# Editing an antibody Fv against a bacterial HPt domain protein

Target, an HPt domain-containing protein from a Rhodospirillaceae bacterium: MASEPGPAIDLDHLGIYTQGNRDLELELLTMFLPNAQGYVDAMAEQAEVVHDSEAWWMSAHSLKGVSLGVGAGQLAELAEAAELLRDGAAHRRQEQIAALRSALERVRRFVAELG

Starting Fv: VH: QVQLVQSGAEVKKPGASVKVSCKASGYTFTDYDISWVRQAPGQGLEWMGWISPKSGYTNYAQKLQGRVTMTTDTSTSTAYMELRSLRSDDTAVYYCARVNQRAFESLDLWGRGTLVTVSS VL: DIQMTQSPSSVSASVGDRVTITCRASQGIFILLAWYQQKPGKAPKLLIYAFFILQSGVPSRFSGSGSGTDFTLTISSLQPEDFATYYCQQSKNIPFTFGGGTKVEIK

This is the structural model for those sequences.
């Protein structure tokens, strides 16, 4: 019962906004990638903060929102899990960062293959 | 009907506190965060903060940090915003709004507002 | 904090005119911009999110465009019911700041 990761991007969801326009989809996803990377990098800067980190939570929350919006389901799930580490141990935050980076690379490859 | 119903207008003196309620109906309360936004007379909109009913986590605008508390009661689908140590420049209409994360944190449902007047 | 600068602060136009309102962010906000309409005495109403996507029920005469820091709300043919103040809001970083508003007055 290991959960199977969903597609890197749910194109049916994204298609609600783009009406299946592949050029627009690529434009949105190409803008999405560096912004998502920025949120992950900001979280990494907060990984060693002892106690509650509002900045960690804010970056995770923002990443969840943009990921849900473009249909990046795995990133959204991992970002939601990261929100719960607002007051979590540093090693748990570092593990979460690694998972987020891996998921972001899945999206990056997906976008490269669309083009 | 999908709506947010806010408590009625309040008149307060400087130094007092006010607690505004926001009751949600017609949707699953814990699926959306609640944001609070205020508007001083003749002025623009000012974001105050938000609360996640699912987790209880809050985030406040730094200028209000230490004076504001946002809470929820999931059993009544109600969000609350309490502002303490009131000053005359806290006179405003206070709105609650539903945060739609699938629409990029946009505020897709608003209460009608609660006027809080702070005067000596 | 990300500052949101709207221009113009007010505009007076006739029914049928094309009206454009701009919103400039002090730093890049990706696509994380929303537009709200507020009529006197009423709560704001969401018009557009993700800078260009119309909220359900919003007339097609409203449209949004933009890139990174510069965003535009356009009303292609102004109607009497469009008399209102329009606000942009960014949701990139807290505080989720609003623009100062643009009052649209019908001649």
């Amino acid at each position: 019962m290991a959960s199977e990761p969903g597609p890197a991007i749910d194109l049916d969801h994204l298609g609600i906004y783009t009406q299946g326009n592949r050029d627009l989809e690529l434009e949105l996803l190409t803008m999405f990638l560096p912004n998502a990377q920025g949120y992950v990098d900001a979280m990494a800067e907060q990984a060693e903060v002892v106690h509650d980190s509002e900045a960690w939570w804010m970056s995770a929350h923002s990443l969840k929102g943009v990921s849900l919006g473009v249909g990046a389901g795995q990133l959204a799930e991992l970002a939601e899990a990261a929100e719960l580490l607002r007051d979590g141990a540093a090693h748990r935050r570092q593990e979460q960062i690694a998972a987020l980076r891996s998921a972001l690379e899945r999206v990056r490859r997906f976008v490269a293959e669309l083009g | 009907q999908v709506q947010l119903v806010q408590s009625g207008a309040e008149v307060k003196k400087p130094g007092a506190s006010v607690k505004v309620s926001c009751k949600a109906s017609g949707y699953t309360f814990t699926d959306y965060d609640i944001s609070w936004v205020r508007q001083a007379p003749g002025q623009g909109l000012e974001w105050m903060g938000w609360i996640s009913p699912k987790s209880g986590y809050t985030n406040y605008a730094q200028k209000l940090q230490g004076r504001v508390t946002m809470t929820t009661d999931t059993s009544t689908s109600t969000a609350y915003m309490e502002l303490r140590s009131l000053r005359s420049d806290d006179t405003a209409v206070y709105y609650c709004a539903r945060v739609n994360q699938r629409a990029f944190e946009s505020l897709d449902l608003w209460g009608r507002g609660t006027l809080v007047t702070v005067s000596s | 904090d990300i500052q949101m600068t709207q221009s113009p602060s007010s505009v007076s136009a006739s029914v049928g005119d094309r009206v454009t309102i701009t919103c400039r962010a002090s730093q890049g906000i990706f696509i994380l911009l929303a537009w709200y309409q507020q009529k006197p005495g009423k709560a704001p109403k969401l018009l557009i999110y993700a800078f260009f996507i119309l909220q359900s029920g919003v007339p097609s005469r409203f449209s949004g465009s933009g890139s990174g820091t510069d965003f535009t709300l356009t009303i292609s043919s102004l109607q009497p019911e469009d008399f209102a103040t329009y606000y942009c809001q960014q949701s990139k970083n807290i505080p989720f700041t609003f623009g100062g508003g643009t009052k649209v007055e019908i001649k």

The site is mostly helical. It includes nonpolar target residues such as Leu28, Met31, Phe32 and Val66, aromatics such as Tyr17, Tyr39 and Trp57, and polar or charged groups such as Glu54, His61 and Ser62. Numbering runs sequentially along each chain, not by an antibody scheme. Every structure and outcome here comes from computation, with no assay behind it.

## Mutant 1

The edit is light-chain Tyr49Trp, in the framework. The starting Fv, the current lead, cannot be placed reliably on the target, so its contacts are unknown. In this variant, predicted recognition is about equal to the lead's. The larger ring leaves the placement unresolved and is not kept.

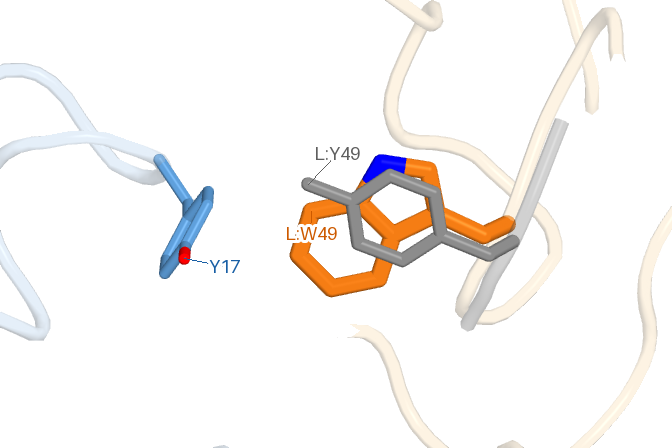
Light-chain Tyr49Trp beside target Tyr17, with the old side chain gray, the new one orange and the target residue blue. In every panel, a dashed line is a polar contact in that particular model; the description keeps to bonds found in a majority of the models.

## Mutant 2

Heavy-chain Lys54Val/Phe104Met and light-chain Phe52Asp alter CDR-H2, H3 and L2, where the original partners are unknown. According to the prediction, this variant binds worse than the current lead. It has no dependable pose either, so contacts cannot explain the loss.

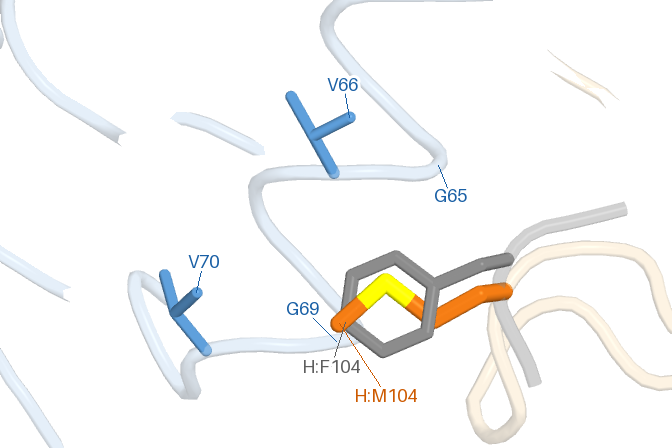
Heavy-chain Phe104Met with target Gly65, Val66, Gly69 and Val70.

## Mutant 3

Light-chain Phe30Asp replaces a CDR-L1 ring, still without assigned contacts, with a small acid. Introducing it lowers predicted affinity relative to the current lead. The pose remains uncertain, but this single edit suggests that the position prefers nonpolar bulk to a negative charge.

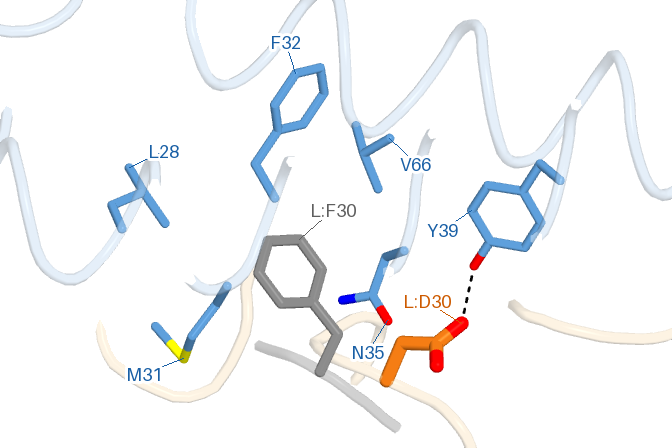
Light-chain Phe30Asp with target Met31, Phe32, Asn35 and Val66.

## Mutant 4

Heavy-chain Phe104Asn and light-chain Phe30Met remove two rings whose partners are undefined. The modelled variant seems to bind less strongly than the current lead. No reliable placement emerges, and the loss of aromatic surface at either position could be responsible.

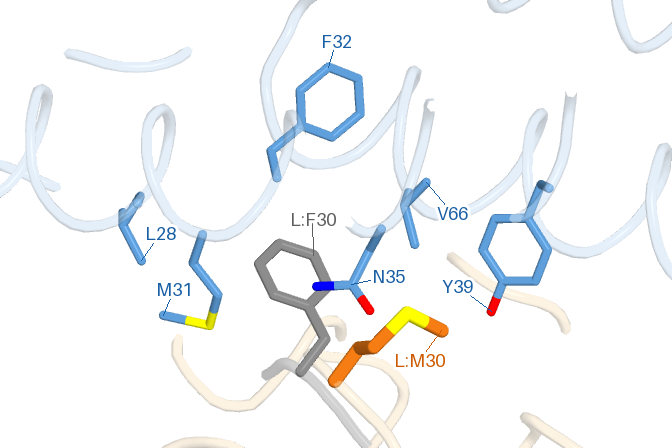
Light-chain Phe30Met with target Met31, Phe32, Asn35 and Val66.

## Mutant 5

Heavy-chain Phe104Tyr and light-chain Ile31Trp enlarge two loop residues with no established contacts. In the computational screen, the pair is predicted to weaken binding. The complex is still too uncertain to show why, and the starting Fv remains the current lead.

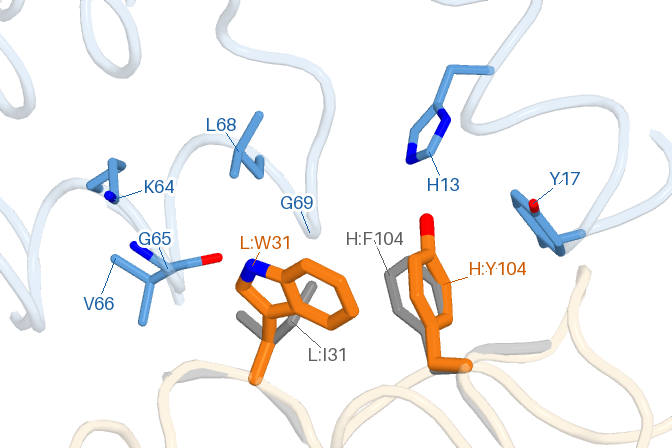
Heavy-chain Phe104Tyr and light-chain Ile31Trp with target His13, Tyr17, Val66 and Leu68, the old binder overlaid on the new pose.

## Mutant 6

Light-chain Ile53Thr/Pro95Arg changes CDR-L2 and L3, again from unknown contacts. The Fv carrying these edits outperforms the current lead in predicted binding and replaces it.

A credible pose now appears. Light-chain Thr53 rests against target Tyr17, while light-chain Arg95 only grazes target Glu54 and Met58. Threonine keeps a branched shape with less hydrophobic surface, and removing proline may let CDR-L3 rearrange. Either could contribute.

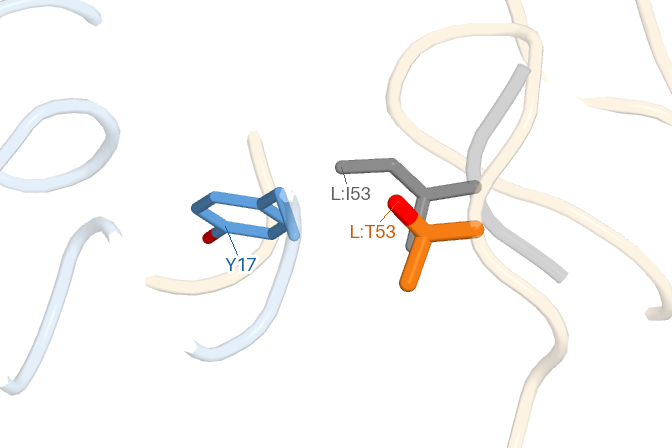
Light-chain Ile53Thr with target Tyr17.

## Mutant 7

Heavy-chain Phe104Leu accompanies light-chain Phe52Glu/Ile94Leu. In the current lead, heavy-chain Phe104 lies against target Tyr17, Gly69 and Val70. Light-chain Phe52 meets target Tyr17 and Leu24, and light-chain Ile94 meets target Trp57, Met58 and His61. Predicted recognition is about equal to the lead's, and the edits are dropped.

Heavy-chain Leu104 retains only target Gly69, light-chain Glu52 makes marginal contact, and light-chain Leu94 sits against target His61 and Ser62. New packing of heavy-chain Ser52 and Ser55 against target Trp57 may help offset the losses.

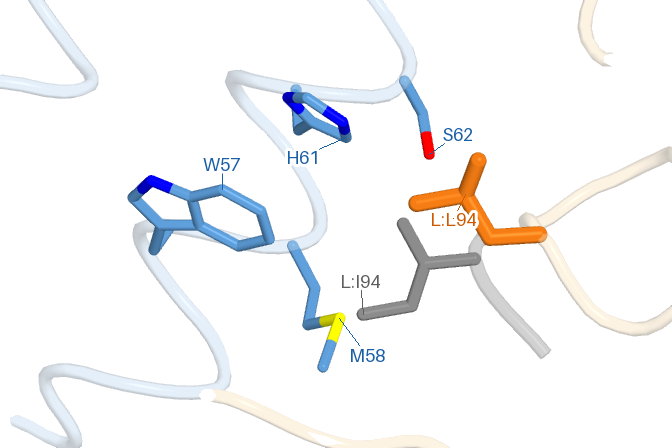
Light-chain Ile94Leu with target Trp57, Met58, His61 and Ser62.

## Mutant 8

Light-chain Ile94Pro alone replaces the isoleucine touching target Trp57, Met58 and His61. According to the prediction, the variant binds much like the current lead, which stays. Proline keeps target Met58 and His61, heavy-chain Asn59 picks up target Trp57, and light-chain Lys92 gains a backbone hydrogen bond with target Ser62. Heavy-chain Tyr57 loses target Arg86, and the exchanges appear to balance.

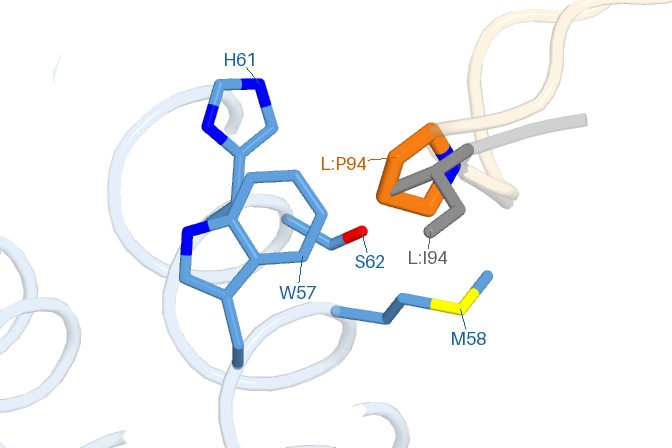
Light-chain Ile94Pro with target Trp57, Met58, His61 and Ser62.

## Mutant 9

Light-chain Phe52Tyr adds a hydroxyl to the ring contacting target Tyr17 and Leu24. Introducing it decreases computed affinity compared with the current lead. The ring switches to target Leu28, and new contacts form elsewhere, including heavy-chain Arg102 with target His13. Lost packing is an incomplete explanation, since glutamate here is tolerated within mutant 7. The longer aromatic side chain may instead force a less favorable fit.

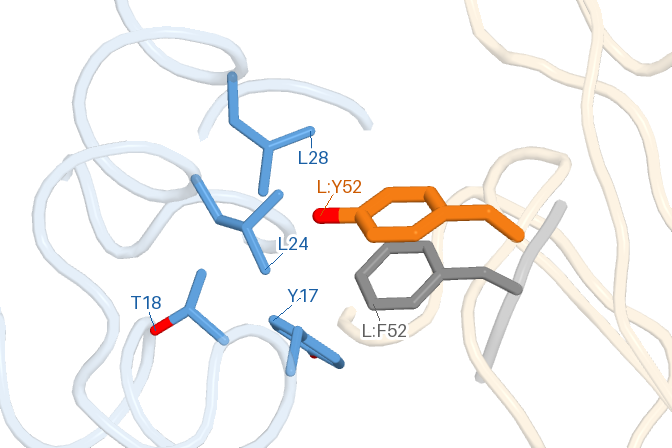
Light-chain Phe52Tyr with target Tyr17, Thr18, Leu24 and Leu28.

## Mutant 10

Light-chain Leu32Phe enlarges a CDR-L1 residue seated against target Val66. The modelled variant seems to bind less strongly than the current lead, and its placement becomes unreliable. A space that accepts leucine may be too tight for a rigid ring.

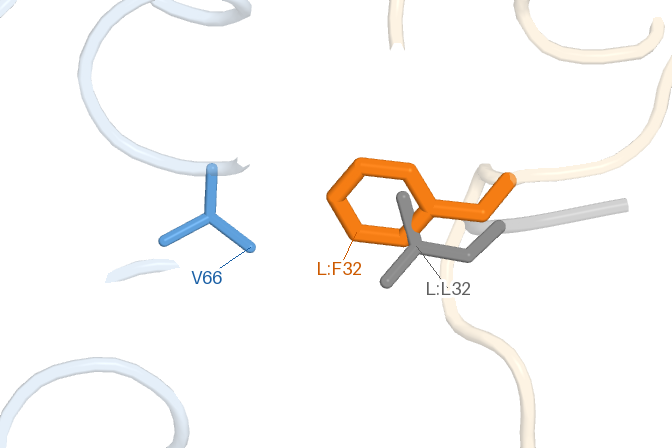
Light-chain Leu32Phe with target Val66.

## Mutant 11

The edits are heavy-chain Tyr57Val/Gln101Glu/Phe104Val. The tyrosine touches target Trp57 and Arg86, the glutamine hydrogen-bonds to target His61 and contacts Gly65, and the phenylalanine covers target Tyr17, Gly69 and Val70. The combination is predicted to weaken binding greatly relative to the current lead. No trustworthy pose survives. Shrinking two aromatics while charging a hydrogen-bond partner probably removes several supports, though their shares cannot be separated.

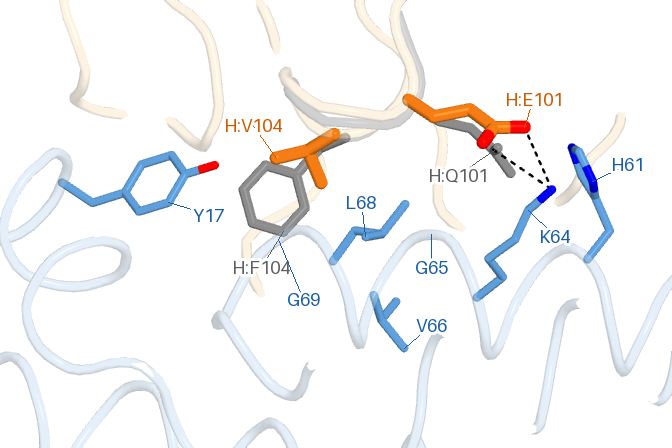
Heavy-chain Gln101Glu/Phe104Val with target Tyr17, His61, Gly65 and Gly69.

## Mutant 12

Heavy-chain Tyr57Ala/Glu105Ser shortens the tyrosine beside target Trp57 and Arg86 and a glutamate that brushes target His61 and Gly65. This Fv underperforms the current lead in predicted binding. The alanine still reaches target Trp57 but loses Arg86, and the serine has no consistent partner. Reduced contact area at either position is a plausible cause.

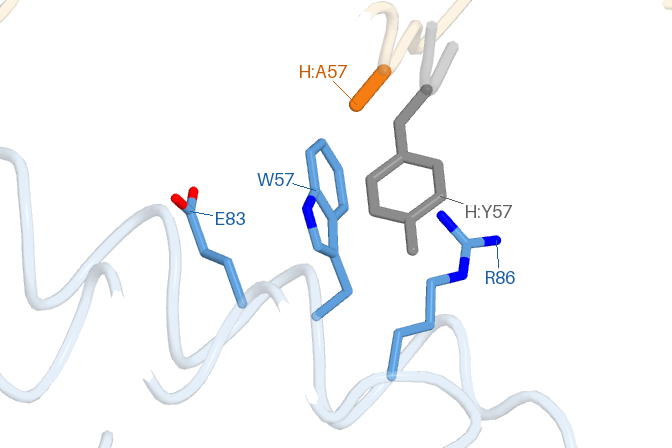
Heavy-chain Tyr57Ala with target Trp57, Glu83 and Arg86.

## Mutant 13

Heavy-chain Asp33Tyr is paired with light-chain Phe30Leu. The aspartate just reaches target His61, while the phenylalanine nestles among target Met31, Phe32, Asn35 and Val66. Predicted recognition is poorer than in the current lead. The tyrosine now packs against target His61, but the leucine loses target Val66. That loss would fit the earlier light-chain Phe30 replacements, although the tyrosine may carry its own cost.

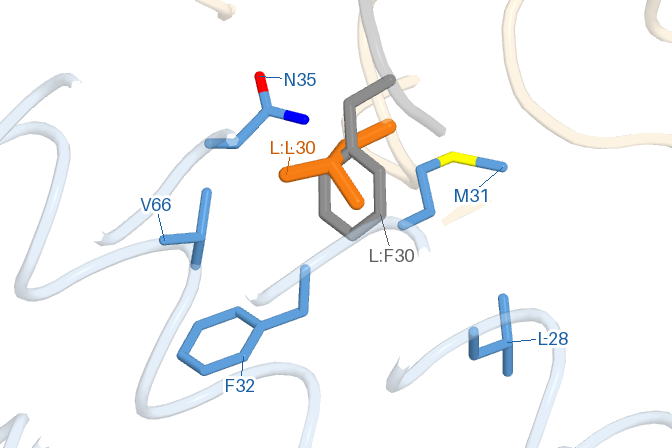
Light-chain Phe30Leu with target Met31, Phe32, Asn35 and Val66.

## Mutant 14

Light-chain Ile31Leu moves the branch point of a side chain touching target Leu28. According to the prediction, this variant binds better than the current lead, and the edit is carried forward.

The leucine keeps the same partner, while light-chain Asn93 gains a backbone hydrogen bond with target Tyr39. Because size and hydrophobicity hardly change, the benefit probably comes from shape, perhaps by letting neighboring CDR-L3 settle more favorably.

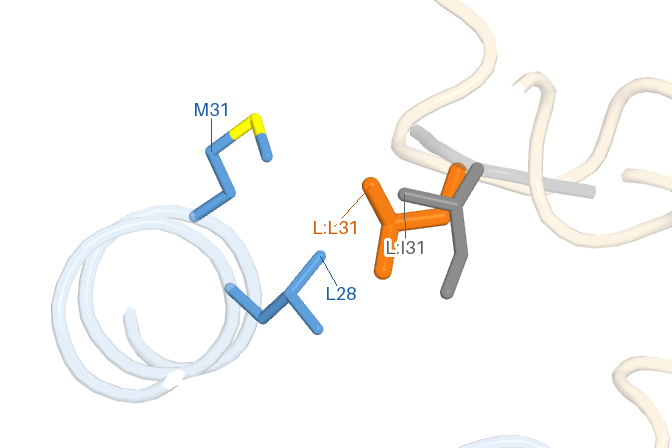
Light-chain Ile31Leu with target Leu28 and Met31.

## Mutant 15

Heavy-chain Lys54Gly/Tyr57Arg joins light-chain Phe30Leu. The lysine forms a salt bridge with target Glu80, the tyrosine contacts target Trp57 and Arg86, and the phenylalanine occupies the patch around target Phe32. Introducing these edits drops predicted affinity far below the current lead's. The pose becomes indeterminate. A lost salt bridge, added positive charge near target Arg86 and reduced aromatic packing are all possible causes.

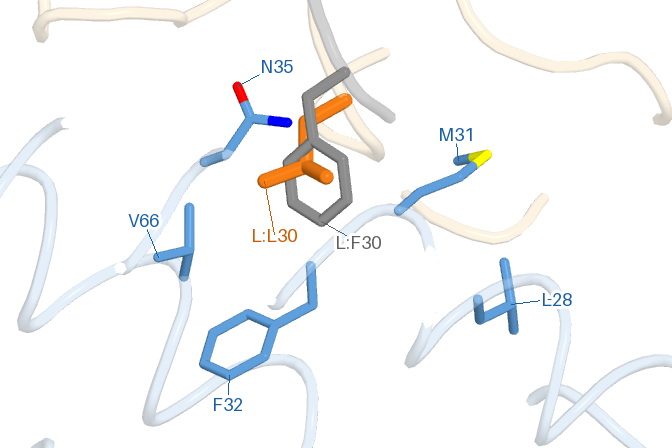
Light-chain Phe30Leu with target Leu28, Met31, Phe32, Asn35 and Val66.

## Mutant 16

Light-chain Lys92Gln/Asn93Ser/Ile94Pro rewrites part of CDR-L3. The lysine skims target Asn35 and Tyr39, the asparagine hydrogen-bonds to target Tyr39, and the isoleucine contacts target Met58 and His61. The modelled variant seems to bind more strongly than the current lead and takes its place.

The pose shifts. Light-chain Gln92 hydrogen-bonds to target Tyr39 and Ser62, light-chain Ser93 makes a backbone hydrogen bond with target His61, and light-chain Pro94 lies against target Trp57, Met58 and His61. Heavy-chain Tyr57 and Arg102 gain hydrogen bonds to target Trp57 and His13, respectively. Losses include the salt bridge from heavy-chain Lys54 to target Glu80. The new polar network probably outweighs them. Proline alone is neutral in mutant 8, which points to the other edits or to the combination.

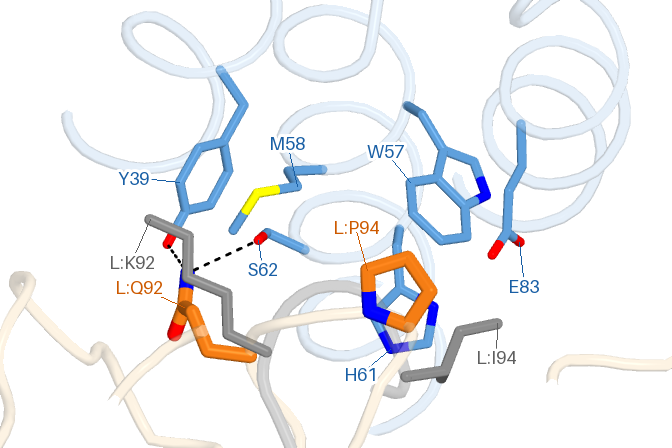
Light-chain Lys92Gln/Ile94Pro with target Tyr39, Trp57, Met58, His61 and Ser62, the old binder overlaid on the new pose.

## Mutant 17

Heavy-chain Tyr57His changes a ring that now hydrogen-bonds to target Trp57 and contacts target Glu83 and Leu84. In the screen, it is predicted to leave binding about unchanged, and the current lead stays. Histidine retains only target Leu84, suggesting that the hydrogen bond is dispensable and a smaller ring suffices in this pose.

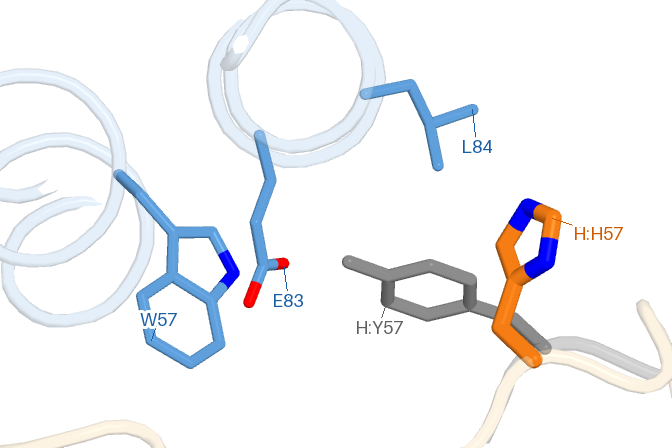
Heavy-chain Tyr57His with target Trp57, Glu83 and Leu84.

## The final design

The best design is mutant 16, which carries light-chain Ile31Leu/Ile53Thr/Lys92Gln/Asn93Ser/Ile94Pro/Pro95Arg and the original heavy chain. It is predicted to bind far better than the starting Fv, with moderate confidence in the modelled interface.

Final Fv: VH: QVQLVQSGAEVKKPGASVKVSCKASGYTFTDYDISWVRQAPGQGLEWMGWISPKSGYTNYAQKLQGRVTMTTDTSTSTAYMELRSLRSDDTAVYYCARVNQRAFESLDLWGRGTLVTVSS VL: DIQMTQSPSSVSASVGDRVTITCRASQGIFLLLAWYQQKPGKAPKLLIYAFFTLQSGVPSRFSGSGSGTDFTLTISSLQPEDFATYYCQQSQSPRFTFGGGTKVEIK

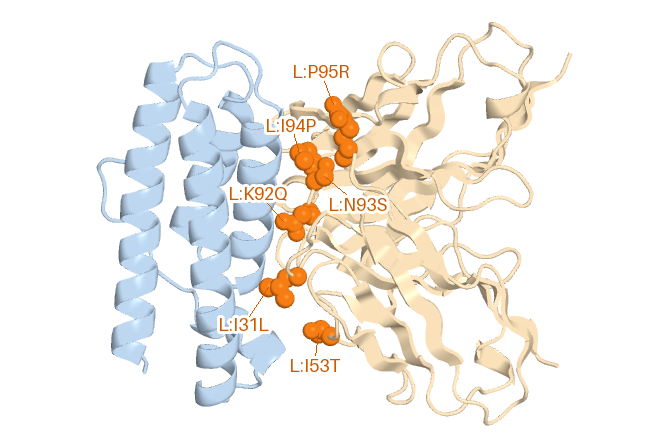
The final complex, with the target pale blue, the binder pale orange and side chains that differ from the start as orange spheres.

## What this target wants

The predictions favor a hydrophobic, closely fitted CDR-L1. Light-chain Phe30 covers target Met31, Phe32, Asn35 and Val66, light-chain Leu31 meets target Leu28, and light-chain Leu32 fits against target Ser62, Gly65 and Val66.

In CDR-L3 they favor, as a set, neutral polar residues at light-chain 92 and 93 bonding to target Tyr39, His61 and Ser62, beside a nonpolar residue at light-chain 94. Light-chain Thr53 and Arg95 are supported as a pair. The threonine sits on target Tyr17, and the arginine ends up in a salt bridge with target Glu54, though close to the like charge of target Arg86.

Heavy-chain Phe104 spans target Tyr17, Val66, Gly69 and Val70, with leucine tolerated in one combination, and heavy-chain 57 accepts tyrosine or histidine. Heavy-chain Arg102 engages target Asp10 and His13, although no edit tests it, and heavy-chain Glu105 hydrogen-bonds to target His61.

Single edits argue against aspartate at light-chain 30, phenylalanine at light-chain 32 and tyrosine at light-chain 52. Less directly, the predictions disfavor combinations that put a small or positive residue at heavy-chain 57, especially those that also remove another interface aromatic and disturb a polar contact.